Designing an antibody Fv against a protein adenylyltransferase

The site on this protein adenylyltransferase is a mostly helical surface where leucines and valines lie among lysines, arginines and glutamates. A binder has to cover the nonpolar side chains without stripping their charged neighbors of water, unless it offers those charges a partner in exchange.

Target sequence: MSKEEIFEKIARLLKNRGVRKVAVFGSYVRGEEKPESDIDIIVEFSERKSLLELVKIERELSEVLGIKVDLLTEKSISPYLIDTIKREMKVIYG

Starting Fv: VH: QVQLVQSGAEVKKPGASVKVSCKASGYTFDDALYNWMRQAPGQGLEWMGWIFYYDGKTTYADKFQGRVTFTLDTSISTAYMELSRLRSDDTAVYYCARPDDDGVPAFAYWGQGTLVTVSS VL: DVVMTQSPLSLPVTLGQPASISCRSSQSLVYKYGVSFLHWYLQKPGQSPQLLIYLASFRYSGVPDRFSGSGSGTDFTLKISRVEAEDVGVYYCMQGLERPYTFGQGTKLEIK

Predicted starting complex, target first:
Amino acid sequence: MSKEEIFEKIARLLKNRGVRKVAVFGSYVRGEEKPESDIDIIVEFSERKSLLELVKIERELSEVLGIKVDLLTEKSISPYLIDTIKREMKVIYG
Amino acid sequence: QVQLVQSGAEVKKPGASVKVSCKASGYTFDDALYNWMRQAPGQGLEWMGWIFYYDGKTTYADKFQGRVTFTLDTSISTAYMELSRLRSDDTAVYYCARPDDDGVPAFAYWGQGTLVTVSS
Amino acid sequence: DVVMTQSPLSLPVTLGQPASISCRSSQSLVYKYGVSFLHWYLQKPGQSPQLLIYLASFRYSGVPDRFSGSGSGTDFTLKISRVEAEDVGVYYCMQGLERPYTFGQGTKLEIK
Repeated sequence: MSKEEIFEKIARLLKNRGVRKVAVFGSYVRGEEKPESDIDIIVEFSERKSLLELVKIERELSEVLGIKVDLLTEKSISPYLIDTIKREMKVIYG
Repeated sequence: QVQLVQSGAEVKKPGASVKVSCKASGYTFDDALYNWMRQAPGQGLEWMGWIFYYDGKTTYADKFQGRVTFTLDTSISTAYMELSRLRSDDTAVYYCARPDDDGVPAFAYWGQGTLVTVSS
Repeated sequence: DVVMTQSPLSLPVTLGQPASISCRSSQSLVYKYGVSFLHWYLQKPGQSPQLLIYLASFRYSGVPDRFSGSGSGTDFTLKISRVEAEDVGVYYCMQGLERPYTFGQGTKLEIK
């Protein structure tokens, strides 16, 4: 499955969960991913999601992609890292 | 609310195939993992695998790999499970099921079940 | 495969009395944030299973509050505070963490 297909599936699944914006960052954006690498996703939801909803969504993405997914919201990211992430991220929806 | 309605009971001979349908209706037929389970008479539940409605990607439990095929007909909101080279120990009720959209990661919606009897 | 073991397998209960069902997994079901991917279903006579509890302790919509789930990791419990006639059936735990997803053997609850 190509990176484009992976990103398209991510955007599709998350769009159906009420997202405003979806971006990928980390090794998958930098082209440094290894077979065991997680795919790092930052999302902004239109409405607040519970921790359980986030766990379900993250698990479903991992299942469908066959890749470990790390699903984050902006509020869950360290203030020391957010600027770096925003500079490298690739917006795939929104 | 989502409803899953399955096809009717079937009687088959050993060596035949069976195809069970699972039609989704009610609130939107969406990007869900449609799971298949079976339950032999008087026994517990056994997961067979899933199909992803969006792109038709499948995962089969190893026990069924090579004998089971999941397919979709999105024009009629229907998932299918086909089991080939039937044996008497394939006699079971077959269920389709899927999760809810609202952060519930377990099978919230189940079809009514389809009895498949394999006998000579 | 993750083995799910329920006890007891048969559970006769007097109406109005509490009931407790144990489920044990052969490996940890803990995911991120301490969340265990353990779910409980009830299959009433002649019906398909219905979801009761997900992620060990959360009641699904419409499930009476006399049902509660607890536990984490490998040991889980479903409790019914006061058994009613409509609670008769077979209870299954299921792990949804590792493929293949697996069920316990079932616990048949009967009114004695």

All structures here are computed, as is every judgment of whether a change strengthens, weakens or maintains binding; nothing is measured. HC and LC mark the antibody's heavy and light chains, residues without a chain label belong to the target, and numbering is sequential along each chain.

At the start, HC CDR2 lies against Arg12, Leu13, Glu63 and Val64, while the LC covers the helical stretch from Leu51 to Glu63. Each variant is compared with its parent, the best design so far, and its replacements are carried forward only if it becomes the new parent.

1. LC Y31Q with LC K32Y is computed to be unfavorable. In the parent's CDR1, LC Tyr31 rests on Val55 and hydrogen-bonds to Glu58, while LC Lys32 pairs with Glu58 and Asp70. The variant cannot be placed reliably, so its contacts are unknown, but removing a positive charge from this acidic patch is a plausible cost.

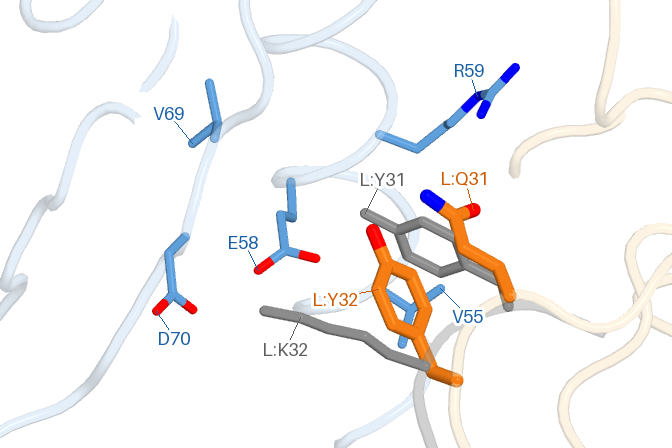
LC Y31Q and LC K32Y laid onto the parent's pose, with old side chains gray, new ones orange, and target residues including Val55, Glu58 and Asp70 blue. Dashes in these pictures mark polar contacts in a single prediction; the description keeps to bonds found in a majority of the models.

2. HC Y54F, in CDR2, gives a predicted gain. The tyrosine lies against Arg12; the phenylalanine keeps that contact and also reaches Leu13. Without its hydroxyl, the ring probably settles more easily against the nonpolar leucine. This variant becomes the parent.

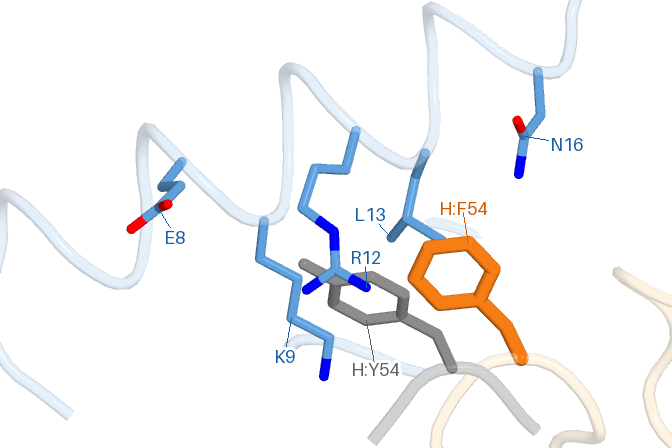
HC Y54F beside Lys9, Arg12, Leu13 and Asn16.

3. With HC D31F and LC F37Y, both in CDR1 loops, the modelled interface deteriorates. HC Asp31, which in this parent pairs with Arg17, gives way to a ring against Leu13 and Asn16. LC Tyr37 keeps the phenylalanine's contact with Arg59 but loses Val55, and the backbone hydrogen bond between HC Asp100 and Lys56 disappears. Either replacement could be responsible.

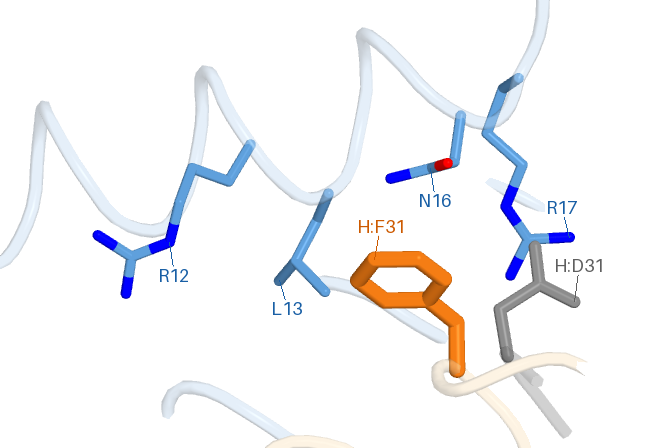
HC D31F with Arg12, Leu13, Asn16 and Arg17.

4. HC L33K and HC F54W together bring a large predicted loss. HC Leu33, in CDR1, only grazes Glu60 and Val64, while HC Phe54 sits on Arg12 and Leu13. No dependable binding geometry emerges for the variant. A charge beside Val64 or an oversized ring beside Leu13 might be poorly tolerated.

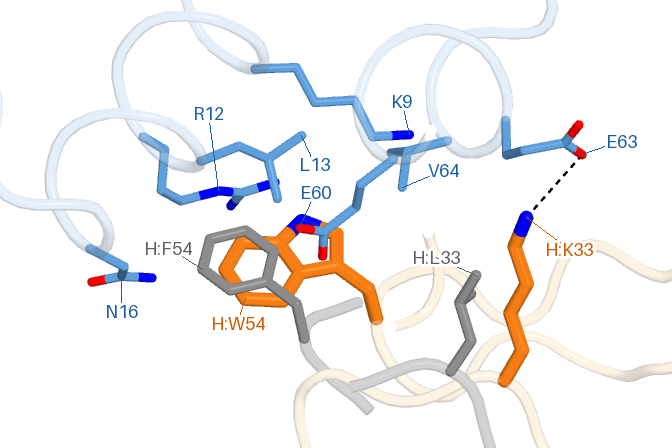
HC L33K and HC F54W near Arg12, Leu13, Glu60 and Val64.

5. The variant carrying HC W50F and LC Y31V is much less likely to bind, by the model. In the parent, HC Trp50 of CDR2 covers Glu63 and Val64, and LC Tyr31 engages Val55 and Glu58. Both side chains shrink, and valine has no hydroxyl to offer Glu58. Lost coverage is a reasonable guess, though the new pose is uncertain.

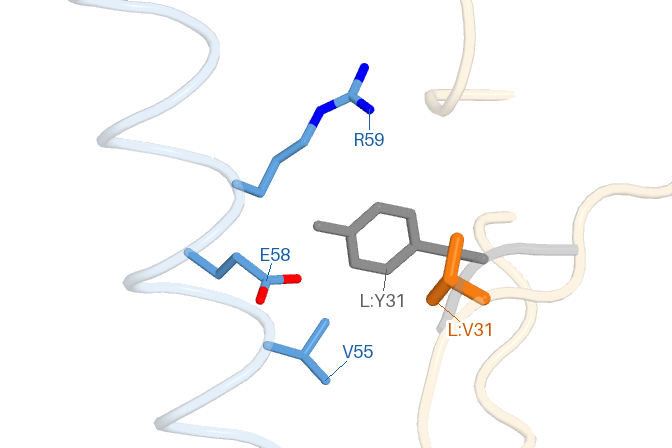
LC Y31V beside Val55, Glu58 and Arg59.

6. For HC D100E with HC V104Q, both in CDR3, the predicted effect is negative. HC Gln104 leans on Lys56, which the valine hardly reaches, but HC Glu100 loses the backbone hydrogen bond to that lysine and finds no stable partner. LC Leu55 also gains Lys56, while HC Trp50 leaves Glu63 and LC Tyr33 leaves Leu51. Extra packing around a flexible lysine apparently does not repay these losses.

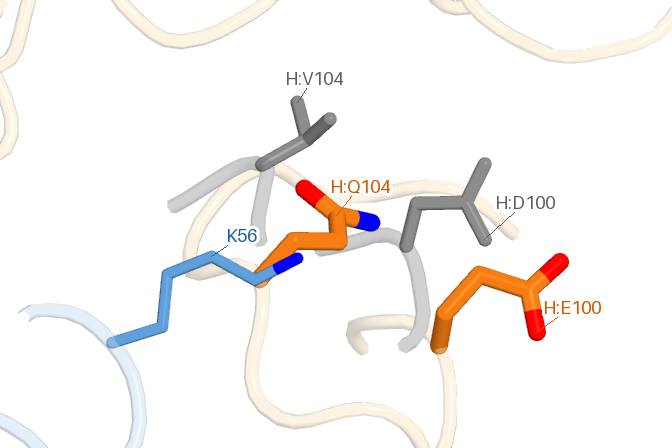
HC D100E and HC V104Q with Lys56.

7. HC G103L plus LC R99T, one in each CDR3, is computed to be strongly unfavorable. HC Gly103 skims Leu52, Glu53 and Lys56 in the parent, and LC Arg99 forms a salt bridge with Glu63. The variant has no trustworthy pose. Leucine may crowd or constrain the loop, and threonine cannot supply the arginine's charge.

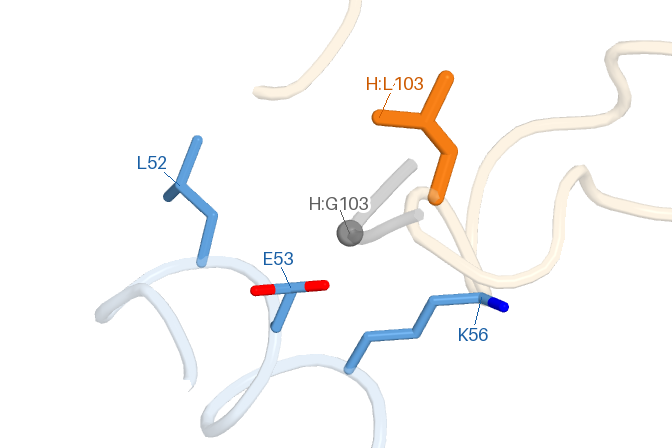
HC G103L laid onto the parent's pose near Leu52, Glu53 and Lys56.

8. With HC F54Y and LC L97N, the modelled interface deteriorates sharply. The first restores the tyrosine that fares less well beside Arg12 and Leu13 in the comparison of variant 2. LC Leu97, in CDR3, makes a backbone hydrogen bond to Arg59, which asparagine could in principle keep. With the variant's placement unresolved, the contacts do not explain the size of the loss.

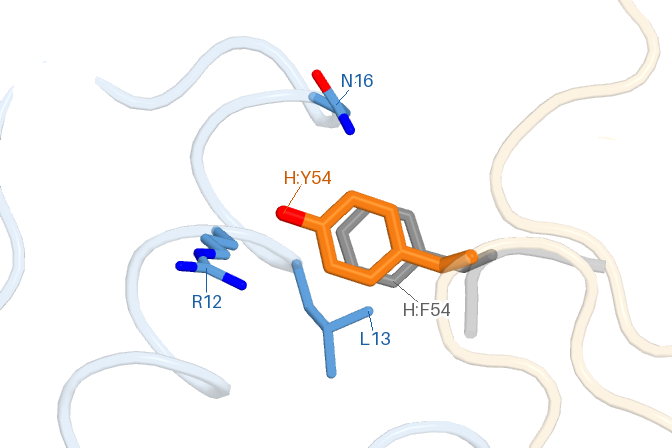
HC F54Y with Arg12, Leu13 and Asn16.

9. HC F52E, in CDR2, produces a predicted loss. The phenylalanine spans Leu13 and Val64; the glutamate keeps Val64 but trades Leu13 for a salt bridge with Lys9. HC Asp55 gains a bridge to Arg12 and LC Tyr31 a contact with Arg59, but HC Lys57 now sits near the like charge of Lys9. Nonpolar cover seems worth more here than added ion pairs.

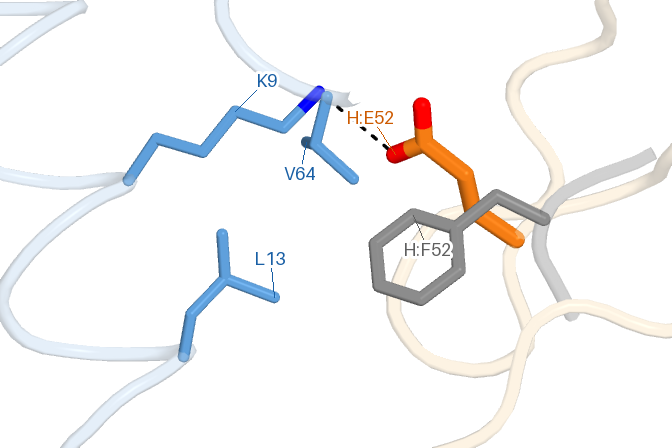
HC F52E among Lys9, Leu13 and Val64.

10. HC P99R and HC D101F, both in CDR3, give a large predicted gain. The old residues scarcely meet the target. Now HC Arg99 pairs with Glu60, and HC Phe101 nestles among Leu13, Arg17, Glu60, Leu61 and Val64. Arg17 also gains packing from HC Asp31 and HC Asp102 and a salt bridge with the latter, although LC Arg99 loses Glu63. Filling a nonpolar recess while pairing the charges at its rim probably explains the result. Both replacements enter the new parent.

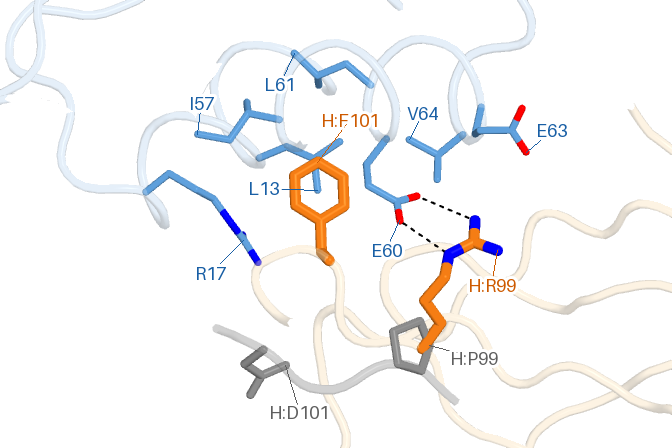
HC P99R and HC D101F near Leu13, Arg17, Glu60, Leu61 and Val64, with the old binder laid onto the new pose.

11. HC L33M with HC F54I makes the Fv less likely to bind, by the model. HC Leu33 by now rests on Val64, and methionine does the same. HC Ile54, however, loses Leu13 and only brushes Arg12. The contacts suggest that the shorter, branched side chain cannot stand in for the ring, though its effect is not isolated.

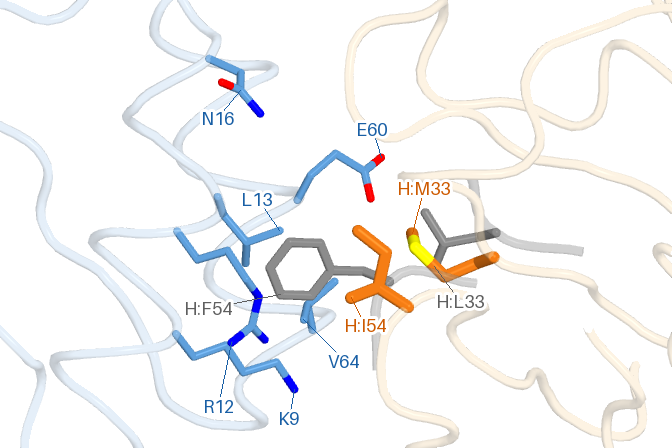
HC L33M and HC F54I with Arg12, Leu13, Glu60 and Val64.

12. The predicted effect of HC R99K with HC D102S is negative. HC Lys99 still pairs with Glu60, and HC Ser102 stays against Arg17, with a hydrogen bond replacing the salt bridge. HC Lys57 shifts from Val64 to the backbone of Leu65. The cost may lie in the lost charge beside Arg17 or in giving up arginine's broader hydrogen-bonding group.

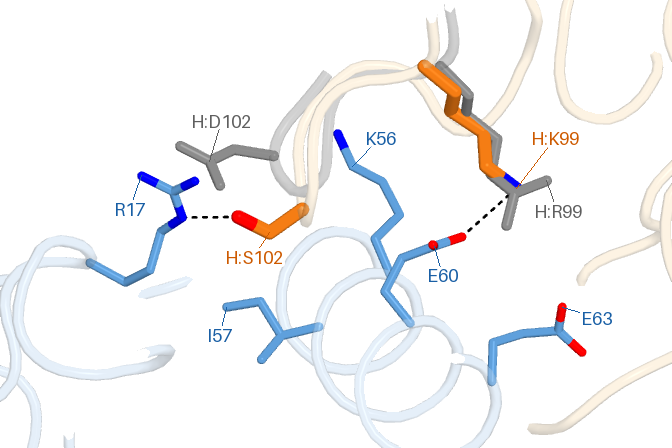
HC R99K and HC D102S near Arg17, Glu60 and Glu63.

13. Combining HC F54Y with HC F101L is computed to be unfavorable. HC Tyr54 again misses Leu13. HC Leu101 keeps Glu60 and Val64 and makes a backbone hydrogen bond to Arg17, but no longer reaches Leu13 or Leu61. HC Phe52 also loses Leu13 and HC Leu33 loses Val64, so the nonpolar packing thins broadly, which a new bridge from HC Asp31 to Arg12 apparently cannot offset.

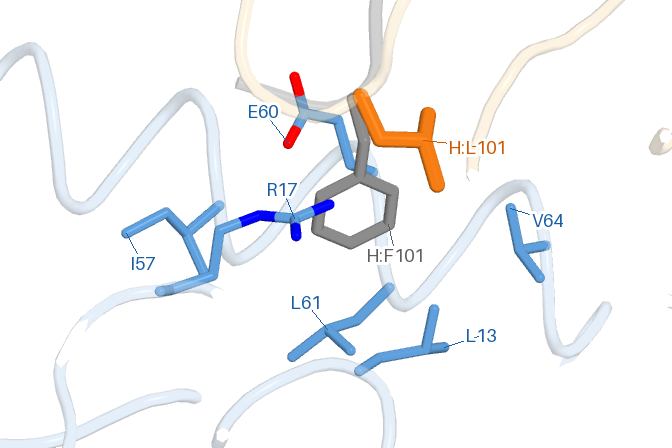
HC F101L with Leu13, Arg17, Glu60, Leu61 and Val64.

14. HC F101H alone causes a large predicted loss. The histidine holds no lasting contact where phenylalanine fills the recess. The contacts of HC Asp31 with Arg17, HC Phe54 with Leu13 and HC Lys57 with Val64 lose their packing too. This isolates the importance of HC Phe101 and suggests that a smaller, more polar ring is a poor match for these leucines.

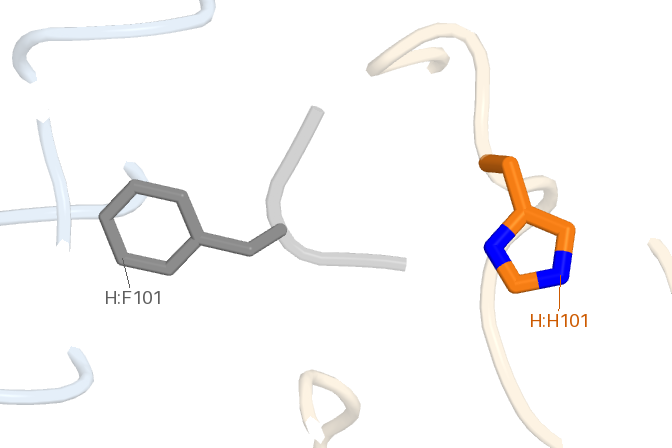
HC F101H, with the old binder laid onto the new pose and no target residue drawn.

15. When HC F101Y is paired with HC D102G, the modelled interface deteriorates greatly. HC Tyr101 retains Leu13, Glu60 and Val64 but loses Arg17 and Leu61. HC Gly102 makes a backbone hydrogen bond to Glu60 in place of the aspartate's bridge to Arg17, and HC Arg99 no longer pairs with Glu60. The hydroxyl may fit the recess badly, or glycine may loosen the loop.

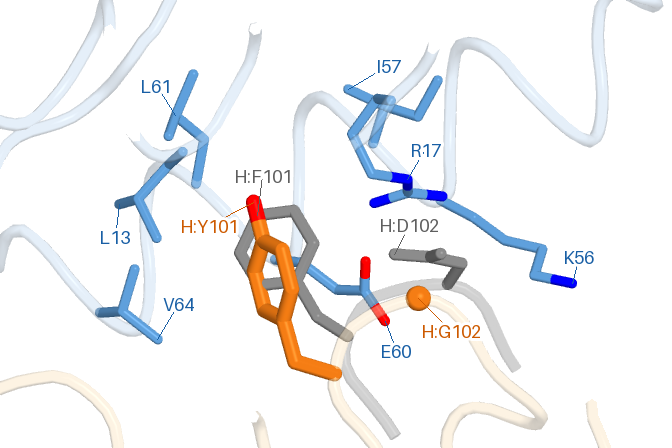
HC F101Y and HC D102G near Leu13, Arg17, Glu60, Leu61 and Val64.

16. With HC D31F and LC G96S, the modelled interface improves. HC Phe31 exchanges the aspartate's contacts with Arg17 for packing against Leu13. LC Ser96, in CDR3, makes a backbone hydrogen bond to Arg59, which glycine only grazes, and LC Arg99 regains its bridge to Glu63 and bonds to that residue's backbone. HC D31F also appears in the unfavorable variant 3; it may be affordable now because HC Asp102 attends to Arg17, but its companion replacement differs too. This variant becomes the parent.

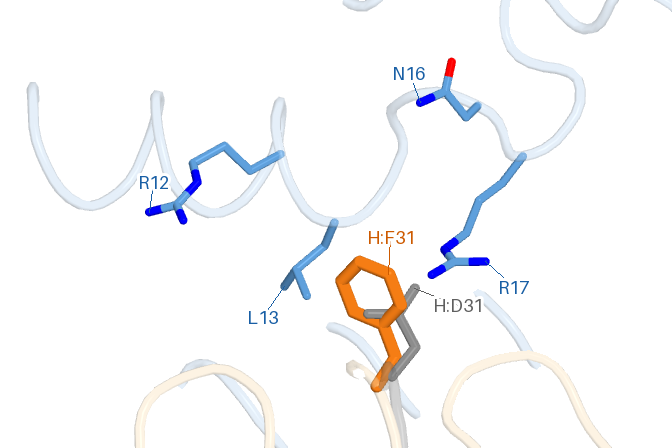
HC D31F beside Arg12, Leu13, Asn16 and Arg17.

17. For HC F54Q with LC Y101T, the predicted effect is strongly negative. HC Gln54 merely skims Lys9 and Arg12, leaving Leu13, and LC Thr101 in CDR3 is presumably too short to keep the tyrosine's hydrogen bond to Glu63. The bridges from HC Arg99 to Glu60 and HC Asp102 to Arg17 also vanish, suggesting that the disturbance spreads across the interface.

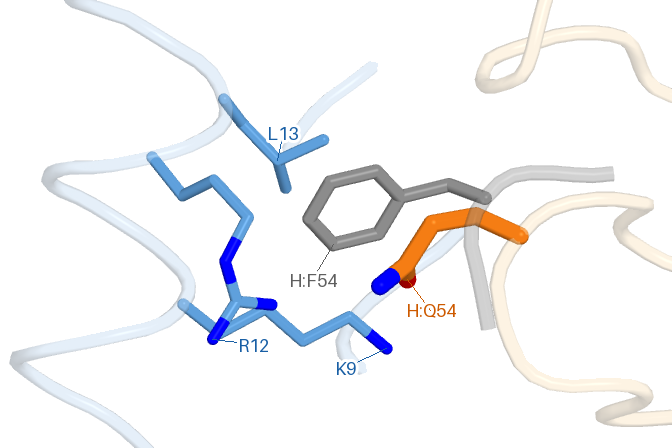
HC F54Q with Lys9, Arg12 and Leu13.

The best design overall is variant 16, carrying HC D31F, HC Y54F, HC P99R, HC D101F and LC G96S. By the model it is much more likely to bind than the starting Fv, and its interface is predicted with confidence.

Final Fv: VH: QVQLVQSGAEVKKPGASVKVSCKASGYTFDFALYNWMRQAPGQGLEWMGWIFYFDGKTTYADKFQGRVTFTLDTSISTAYMELSRLRSDDTAVYYCARRDFDGVPAFAYWGQGTLVTVSS VL: DVVMTQSPLSLPVTLGQPASISCRSSQSLVYKYGVSFLHWYLQKPGQSPQLLIYLASFRYSGVPDRFSGSGSGTDFTLKISRVEAEDVGVYYCMQSLERPYTFGQGTKLEIK

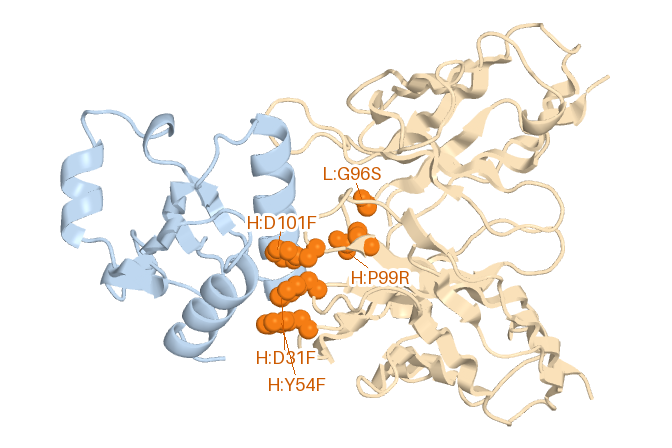
The whole final complex, with the target pale blue, the binder pale orange and side chains that differ from the start as orange spheres.

The predictions favor nonpolar aromatic cover over Leu13, Leu61 and Val64. HC Phe101 occupies the center, with HC Phe52 and HC Phe54 alongside, and each is supported by a single-replacement comparison. HC Phe31 joins them on Leu13, although its own contribution is not isolated. Around this patch, the favored design matches the target's charges: HC Arg99 with Glu60 and Glu63, HC Asp102 with Arg17, HC Asp55 with Lys9, LC Lys32 with Glu58 and Asp70, and LC Arg99 with Glu63. It also keeps the rings of LC Tyr31, LC Tyr33 and LC Phe37 around Val55, HC Trp50 and LC Tyr101 at Glu63, and backbone hydrogen bonds from LC Ser96 and LC Leu97 to Arg59.

The predictions argue most directly against adding polarity to the central rings, as with histidine at HC 101, glutamate at HC 52 or tyrosine at HC 54. Paired replacements also caution, less specifically, against swapping interface rings for smaller side chains or removing the charged partners at the rim.